Design review of a minibinder against a YwqK family antitoxin

The target was a toxin-antitoxin system YwqK family antitoxin from Flavobacteriaceae.

Target sequence: MKYIFTIALCFSITFGCAQIDTLQQKMLPMSATIEKPYKVGSVYYKKGTKTPYTGVLYGKFDNGKYLTLQEYKGGIGNGTYINYYENGNPKEVGTYIDNRVEGPVKLYHSNGKIKASGTFKHWKRRTGLWTFYDENGKQVKTISY

Starting binder sequence: MPKNASRRAVNKLFFQADALLNESDGDKFLDLTDLLSDIQEKLYYAKDDDTDALDSIAEELAELYAMVVAKRAAQ

Backbone model:
């Protein structure tokens, strides 16, 4: 399933209304950037410019489907990221703050059903209550971190 | 063991370990992802000219990478 646009309608189709619709932002392939090392990760610039990139950067699998989409502000990861399975289904939807994975996260099975939900704190450490689901969407455990 | 590792070189080692862990079962590999988190925090505070710190971090990343490879092979 492509996440080609899902703005806003929590009532019209029963799912997807919580995800950020990255198709309304500028999109640039990662291969069209250069990077400078940063304390965490990199600062990204569009090739041929001196301005740090603001918008979505993406990578693709060899089959042409998105591997990742990630929001950047001033060359720094800031906002939503989505990582995908090769079949085009989301694998992980989470948040970057200042190049760090932090905040709410949802993990998915390759069949598209939720696998886990929880929160990351600094440096991608699990924190708080995490809920886990089997491939049929049934809750199987909770762990408090 | 790398000597006089640059921040760029250490960042590359970090991204390699991170990528392999992201391809791994997060629940079964949580101890290794937490270790990577600890290393990333050390790297954040290391100064670019602190070659001893950067070399130590590079060694930790290489060891972590080897542990991830071994655990994946055992799965």
């Amino acid at each position: 399933m492509k996440y080609i646009f899902t703005i806003a309608l929590c009532f019209s189709i029963t799912f997807g209304c919580a995800q950020i619709d990255t198709l309304q932002q500028k999109m640039l392939p990662m291969s069209a950037t250069i990077e400078k090392p940063y304390k965490v990760g990199s600062v990204y610039y569009k090739k041929g410019t001196k301005t740090p990139y603001t918008g979505v950067l993406y990578g693709k699998f060899d089959n042409g489907k998105y591997l990742t989409l990630q929001e950047y502000k001033g060359g720094i990861g800031n906002g939503t990221y989505i990582n995908y399975y090769e079949n085009g289904n989301p694998k992980e939807v989470g948040t970057y703050i200042d190049n760090r994975v932090e905040g709410p996260v949802k993990l998915y099975h390759s069949n598209g059903k939720i696998k886990a939900s929880g929160t990351f704190k600094h440096w991608k450490r699990r924190t708080g209550l995490w809920t886990f689901y089997d491939e049929n969407g049934k809750q199987v455990k909770t762990i408090s971190y | 063991m790398p000597k006089n590792a640059s921040r760029r070189a250490v960042n590359k080692l970090f991204f390699q370990a991170d990528a392999l862990l992201n391809e791994s079962d997060g629940d079964k590999f949580l101890d290794l992802t937490d270790l990577l988190s600890d290393i990333q925090e050390k790297l954040y505070y290391a100064k670019d000219d602190d070659t001893d710190a950067l070399d130590s971090i590079a060694e930790e990343l290489a060891e972590l990478y080897a542990m991830v490879v071994a655990k994946r092979a055992a799965q």

All structures and changes in binding described here were computed predictions, and none was measured.

Trial 1 made Q40I and D49G in the starting binder, and predicted binding was far weaker. Q40, on binder helix 2, had rested against target V40 and W123, while binder D49 lay in a loop with no lasting target contact. The variant could not be placed reliably on the target. A beta-branched isoleucine may have fitted poorly where glutamine had been, but glycine could also have loosened the loop, and neither mutation was tested alone.

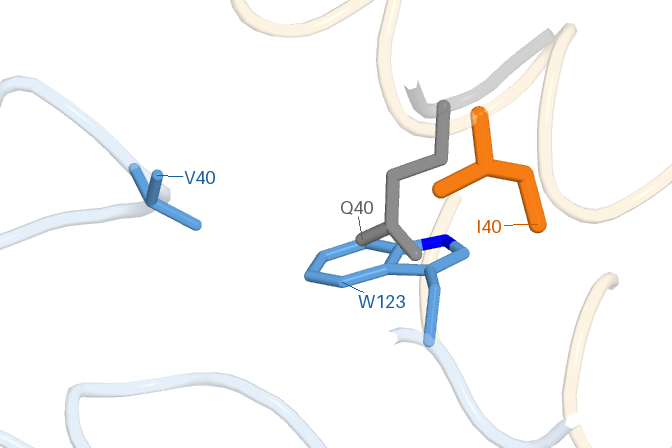
Binder mutation Q40I beside target V40 and W123, with the old side chain in gray, the new one in orange and the target's residues in blue. Each close-up shows one of several predicted models, with close polar atoms joined by dashes; the discussion ignores those that don't recur across predictions.

Trial 2 paired N11H with D27A, and predicted affinity fell sharply. N11, on binder helix 1, had only grazed target P37, Y38 and G41, whereas D27, in a binder loop, had formed a salt bridge with target R126. No dependable binding mode emerged. Alanine cannot form that bridge, which offered a likely explanation, although the histidine may have contributed.

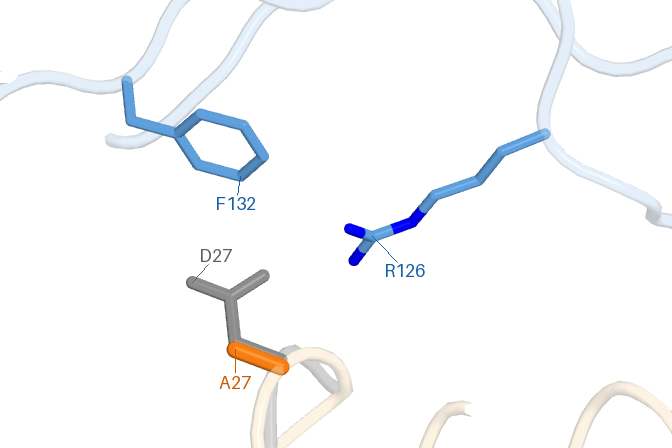
Binder mutation D27A, overlaid on the earlier pose, near target R126 and F132.

Trial 3 changed the same loop position alone, with D27R, and gave a far poorer predicted binder. The model no longer settled on a position for it. Arginine replaced the negative partner of target R126 with a longer, positive side chain, so an attraction had probably become a repulsion.

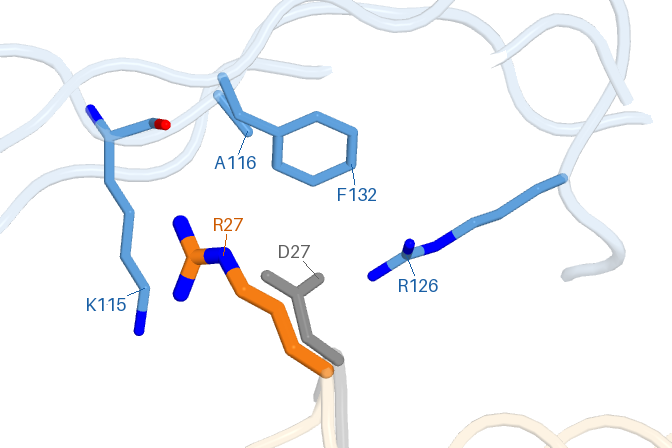
Binder mutation D27R, overlaid on the earlier pose, with target K115, A116, R126 and F132.

In trial 4, D34N left predicted binding about the same. The aspartate, on binder helix 2, had made no persistent contact, and the asparagine only brushed target R125. Exchanging an acid for an amide of similar size apparently mattered little where there was no steady salt bridge to lose. The mutation was not kept.

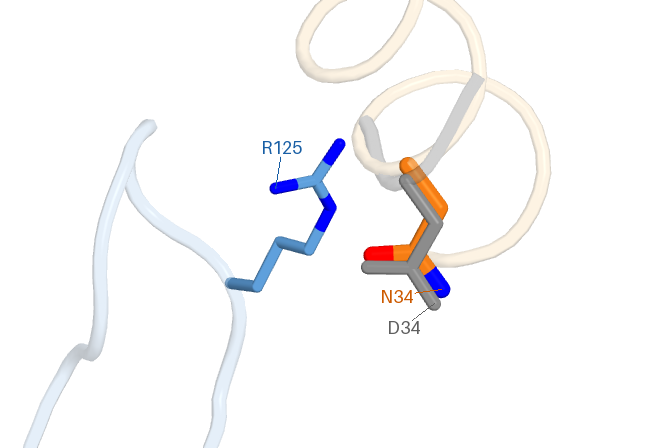
Binder mutation D34N beside target R125.

Trial 5 introduced Q75L, and the modelled interface neither improved nor deteriorated appreciably. This residue ended the binder chain, and neither glutamine nor leucine engaged the target consistently. The added hydrophobic surface presumably had nothing on the target to bury itself against, and the starting design was retained.

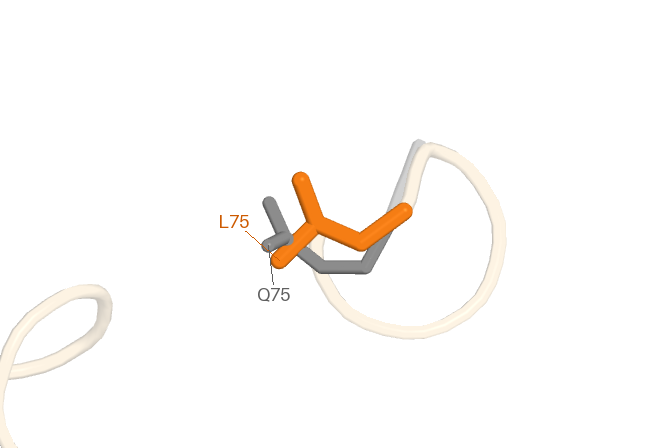
Binder mutation Q75L, with no target residue near enough to be drawn.

With L30V in trial 6, predicted affinity fell. L30, on binder helix 2, had lain against target R126 and Y145. Valine kept only a glancing contact with R126, and elsewhere binder N22 lost its backbone hydrogen bond to target K91. Valine is hydrophobic too, but shorter and less favorable in helices, so the position seemed to need leucine's reach as well as its nonpolar character.

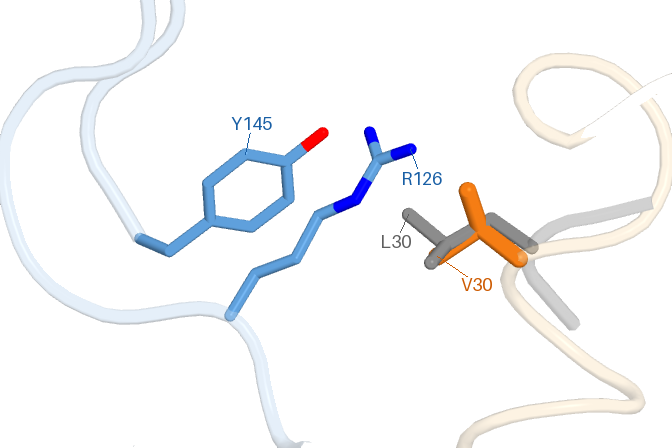
Binder mutation L30V next to target R126 and Y145.

Trial 7 combined N11W and E41R, and the modelled interface deteriorated severely. E41, on binder helix 2, had leaned on target W123 and formed a salt bridge with target R125, while binder N11 had sat lightly against the target stretch from P37 to G41. The variant had no trustworthy placement. Arginine may have been repelled by target R125, or tryptophan may have been too bulky for its site, and the pairing left both possibilities open.

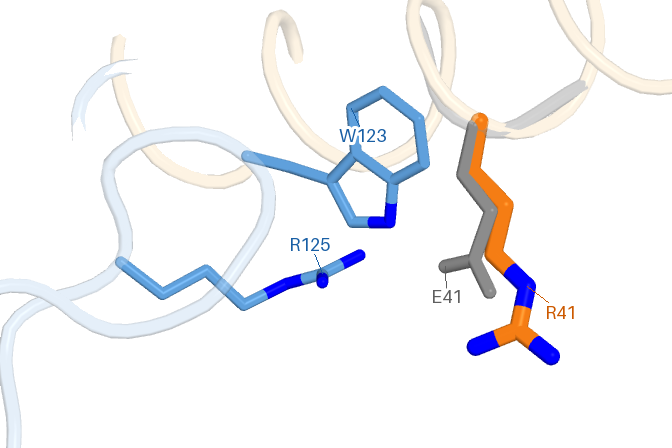
Binder mutation E41R, overlaid on the earlier pose, with target W123 and R125.

Trial 8 tested Y44D, and predicted binding was much weaker. The tyrosine, on binder helix 2, had covered target K39, V40 and W123, and without it no well-defined complex was predicted. The lysine's carbon chain, the valine and the tryptophan ring offered a largely nonpolar surface, which a small, charged aspartate was probably ill suited to cover.

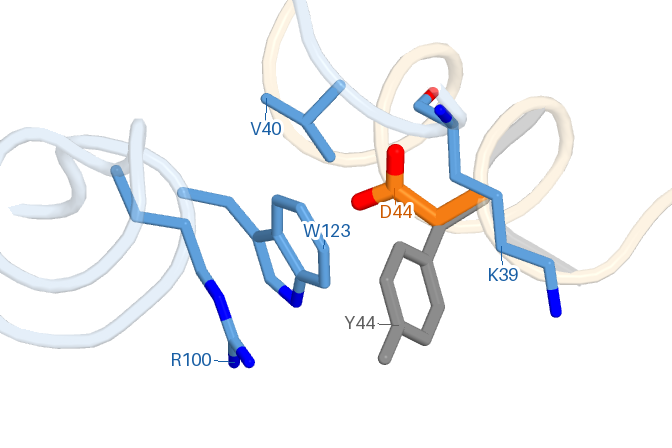
Binder mutation Y44D, overlaid on the earlier pose, among target K39, V40, R100 and W123.

R8N and D38Q came together in trial 9 and produced a much poorer predicted binder. R8, on binder helix 1, had rested on target P37, and D38, on helix 2, had paired with the charge of target R125. The variant's position was too uncertain to show new contacts. Asparagine lacks arginine's reach and glutamine lacks aspartate's charge, so either loss, or both, could have been responsible.

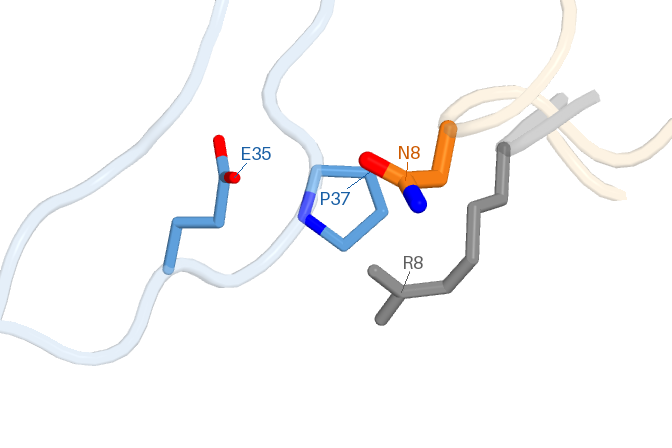
Binder mutation R8N near target E35 and P37.

Trial 10 made E41M, and predicted affinity was essentially unchanged. Methionine preserved the packing against target W123 but gave up the salt bridge to target R125. Elsewhere, binder D18 and E23 gained salt bridges to target K124 and K91, respectively, while binder N22 lost its backbone bond to K91 and binder D27 lost its bridge to target R126. The gains and losses may have offset each other. An acid at position 41 thus appeared dispensable, but the mutation was not carried forward.

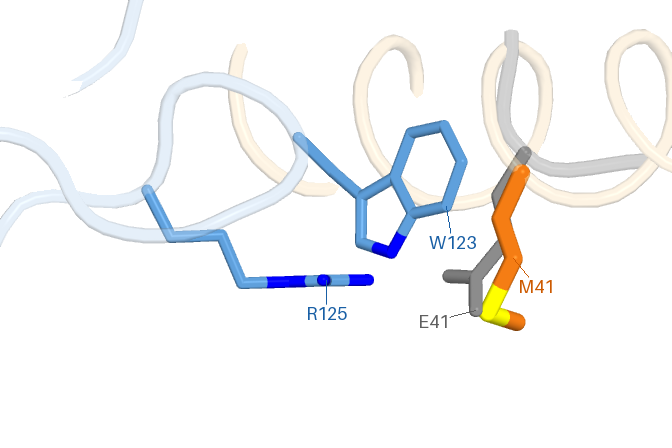
Binder mutation E41M beside target W123 and R125.

In trial 11, L30E weakened predicted binding. The glutamate formed a hydrogen bond to target Y145 in place of leucine's packing against both Y145 and R126. Binder D27 lost its salt bridge to target R126, although binder D18 gained one to target K124. Taken with L30V, this suggested that nonpolar coverage of the site was worth more than a new polar bond.

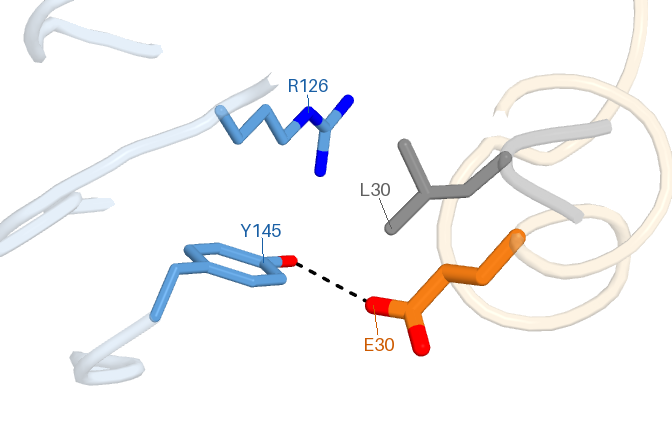
Binder mutation L30E next to target R126 and Y145.

Trial 12 put R7Y and N11I into binder helix 1, and predicted affinity fell steeply. Both original residues had made only light contact, R7 with target Y38 and K39, and N11 with target P37, Y38 and G41. The variant could not be positioned with confidence, and such faint contacts did not explain so large a loss. As in trials 2 and 7, a second mutation obscured the role of binder N11.

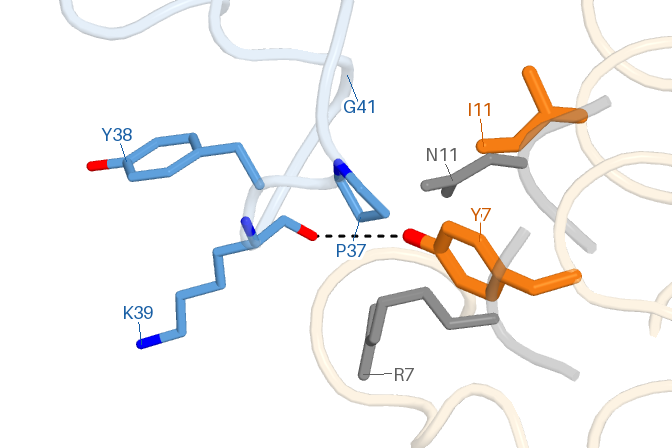
Binder mutations R7Y and N11I with target P37, Y38, K39 and G41.

Trial 13 tried Y44M, and the modelled interface deteriorated greatly. The binder shifted on the target. Methionine still met target W123, and its backbone hydrogen-bonded to that of target G41, but the tyrosine's packing against target K39 and V40 was gone. Binder R8 also left target P37, and binder N22 lost its bonds to target K91 and K124. Since neither aspartate nor a flexible hydrophobic chain could stand in, the broad tyrosine ring probably helped set the binder's orientation.

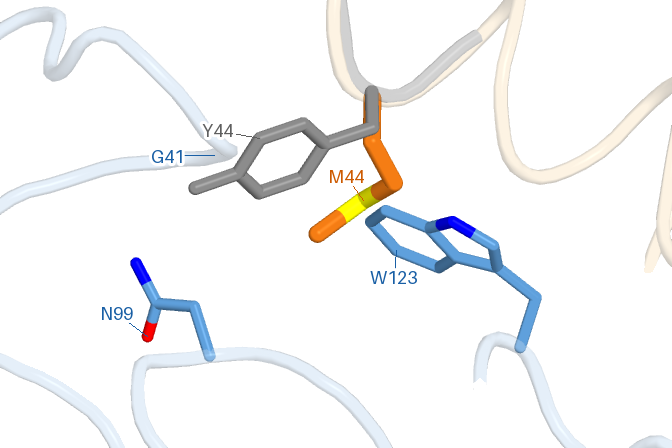
Binder mutation Y44M, with the old binder overlaid on the new pose, near target G41, N99 and W123.

Trial 14 joined D27L with L43R, and predicted binding was far weaker. Leucine removed the charge that had paired with target R126, and arginine added a positive charge on binder helix 2 where L43 had skimmed target K39, itself positive. No reliable complex was modelled. The result agreed with the other replacements of binder D27, though repulsion at position 43 could also have played a part. The starting design was still the best design so far.

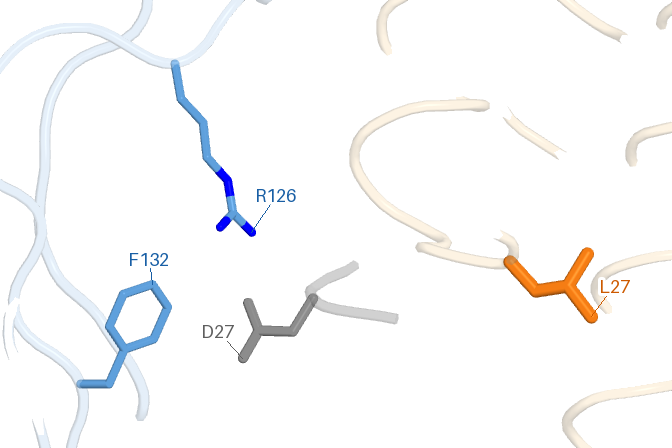
Binder mutation D27L, overlaid on the earlier pose, near target R126 and F132.

Trial 15 introduced Y45D, and predicted affinity rose. Neither tyrosine nor aspartate at this helix 2 position held a steady contact with the target, and the differences appeared elsewhere. On binder helix 1, N11 gained packing against target V40, F14 settled against target W123, and D18 formed a hydrogen bond to that tryptophan. On helix 2, S37 lost its bond to the backbone of target W123, and E41 lost its contacts with target W123 and R125. Extra negative charge may have suited a site rich in lysine and arginine, but the contacts did not reveal how the mutation caused this rearrangement. The Y45D variant became the best design so far.

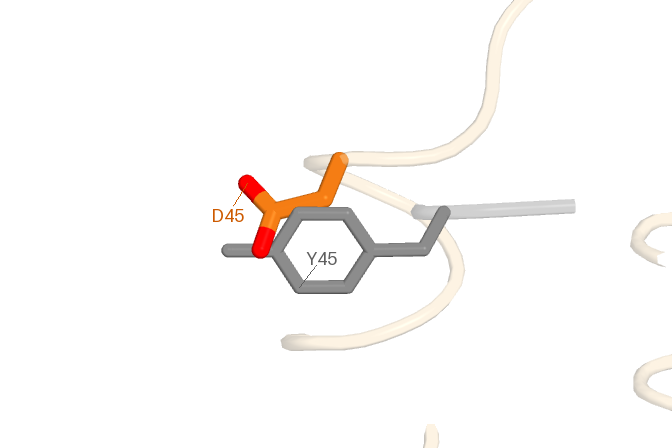
Binder mutation Y45D, with no target residue near enough to be drawn.

Trial 16 added F14Y and L30V to that design and yielded a far poorer predicted binder. Binder F14 had lain against target W123, but tyrosine made no stable contact, perhaps because its hydroxyl was hard to accommodate. Valine kept leucine's contact with target Y145 but not its packing against target R126. Binder R7 and R8 came off target P37, and binder N11 lost a hydrogen bond to the backbone of target Y38. In exchange, binder S37 bonded to the backbone of target K124 and binder Y44 met W123. L30V had already been harmful alone in the starting design, so the share due to F14Y was uncertain. Neither was kept.

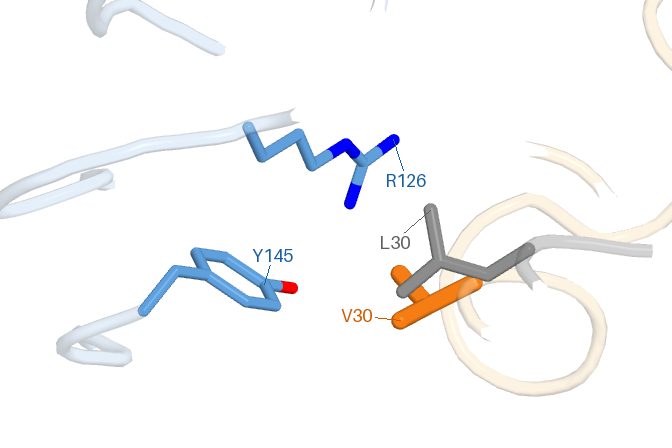
Binder mutation L30V with target R126 and Y145.

Trial 17 added N22D and Q40F to the Y45D design, and predicted binding was stronger. On binder helix 1, the hydrogen bond from N22 to target K124 became a salt bridge from D22. On helix 2, Q40 had touched target V40 and W123 and hydrogen-bonded to target R100, whereas phenylalanine nestled against all of these and target H122 as well. Binder F14 and F15 gained contact with V40, and binder Y44 bonded to the backbone of target D98, while binder N11 lost its bond to the backbone of target Y38. Both mutations made chemical sense, one matching a positive charge and the other setting a flat ring among nonpolar and planar side chains, but their contributions could not be separated. Both were carried forward in the best design so far.

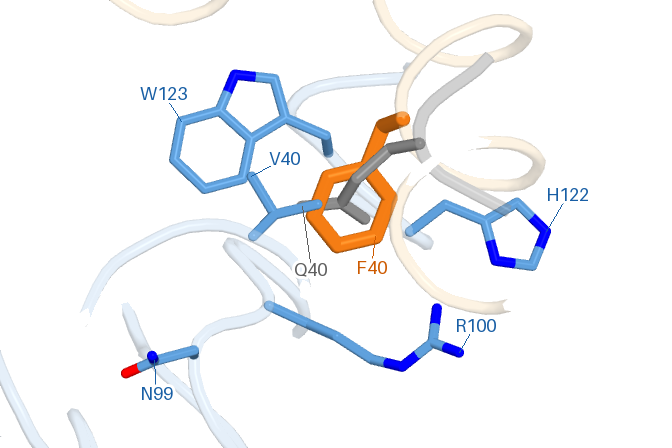
Binder mutation Q40F among target V40, N99, R100, H122 and W123.

Trial 18 applied F14A and S37M to that design, and predicted affinity fell a long way. Binder F14 had spanned target V40 and W123, and binder S37 had sat against target R125. The variant found no convincing placement. Alanine probably left a gap in the hydrophobic contact, and methionine may have crowded a space that suited serine, although neither was examined alone. Both mutations were discarded.

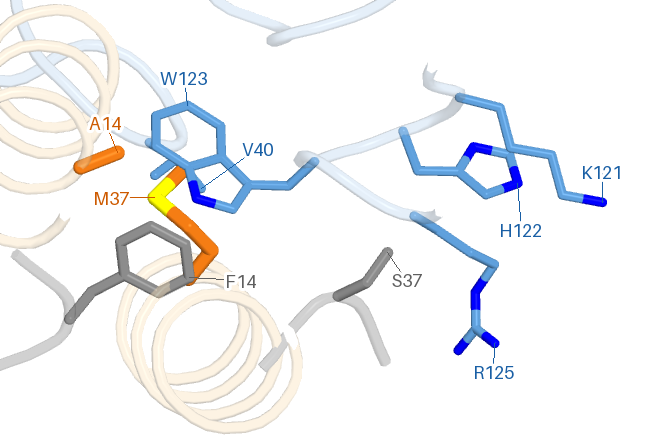
Binder mutations F14A and S37M, overlaid on the earlier pose, with target V40, K121, H122, W123 and R125.

The best design overall came from trial 17. It carried N22D, Q40F and Y45D, had a confidently modelled interface, and was a far better predicted binder than the starting design.

Final binder sequence: MPKNASRRAVNKLFFQADALLDESDGDKFLDLTDLLSDIFEKLYDAKDDDTDALDSIAEELAELYAMVVAKRAAQ

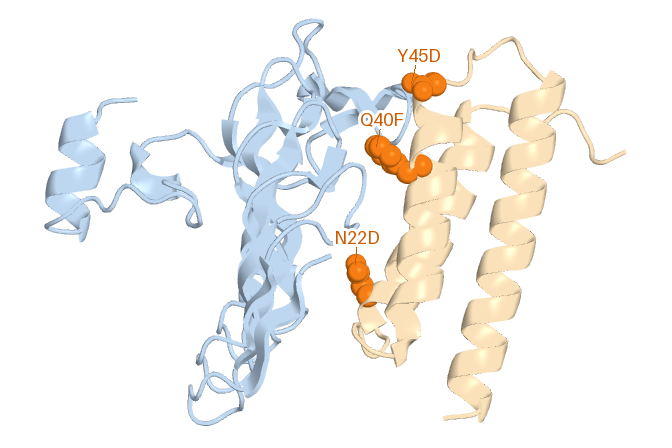
The whole final complex, with the target in pale blue, the binder in pale orange and the side chains changed by N22D, Q40F and Y45D as orange spheres.

The predictions favored a binder that surrounded target V40 and W123 with aromatic side chains, supplied by F14 and F15 on helix 1 and F40 and Y44 on helix 2. The evidence was most direct for tyrosine at 44, while positions 14 and 40 changed only alongside other mutations and 15 was never varied. They also favored leucine at binder position 30, against target R126 and Y145. Binder R7, R8 and N11 held the target stretch from P37 to G41, and every variant altering them was a far poorer predicted binder, though always with a second mutation present.

Around that core, the predictions favored acids facing the target's basic residues: binder D18 and D22 for K124, D34 and D38 for R125, and D27 for R126. Aspartate was also preferred to tyrosine at binder position 45, despite making no steady contact, and the starting design tolerated D34N, E41M and Q75L without gain. The changes to avoid, on these predictions, were a positive charge at binder position 27, a shorter or charged residue at 30 and loss of the ring at 44. Less certainly, they also argued against replacing binder F14 or putting arginine at 41 or 43, close to the target's own positive charges.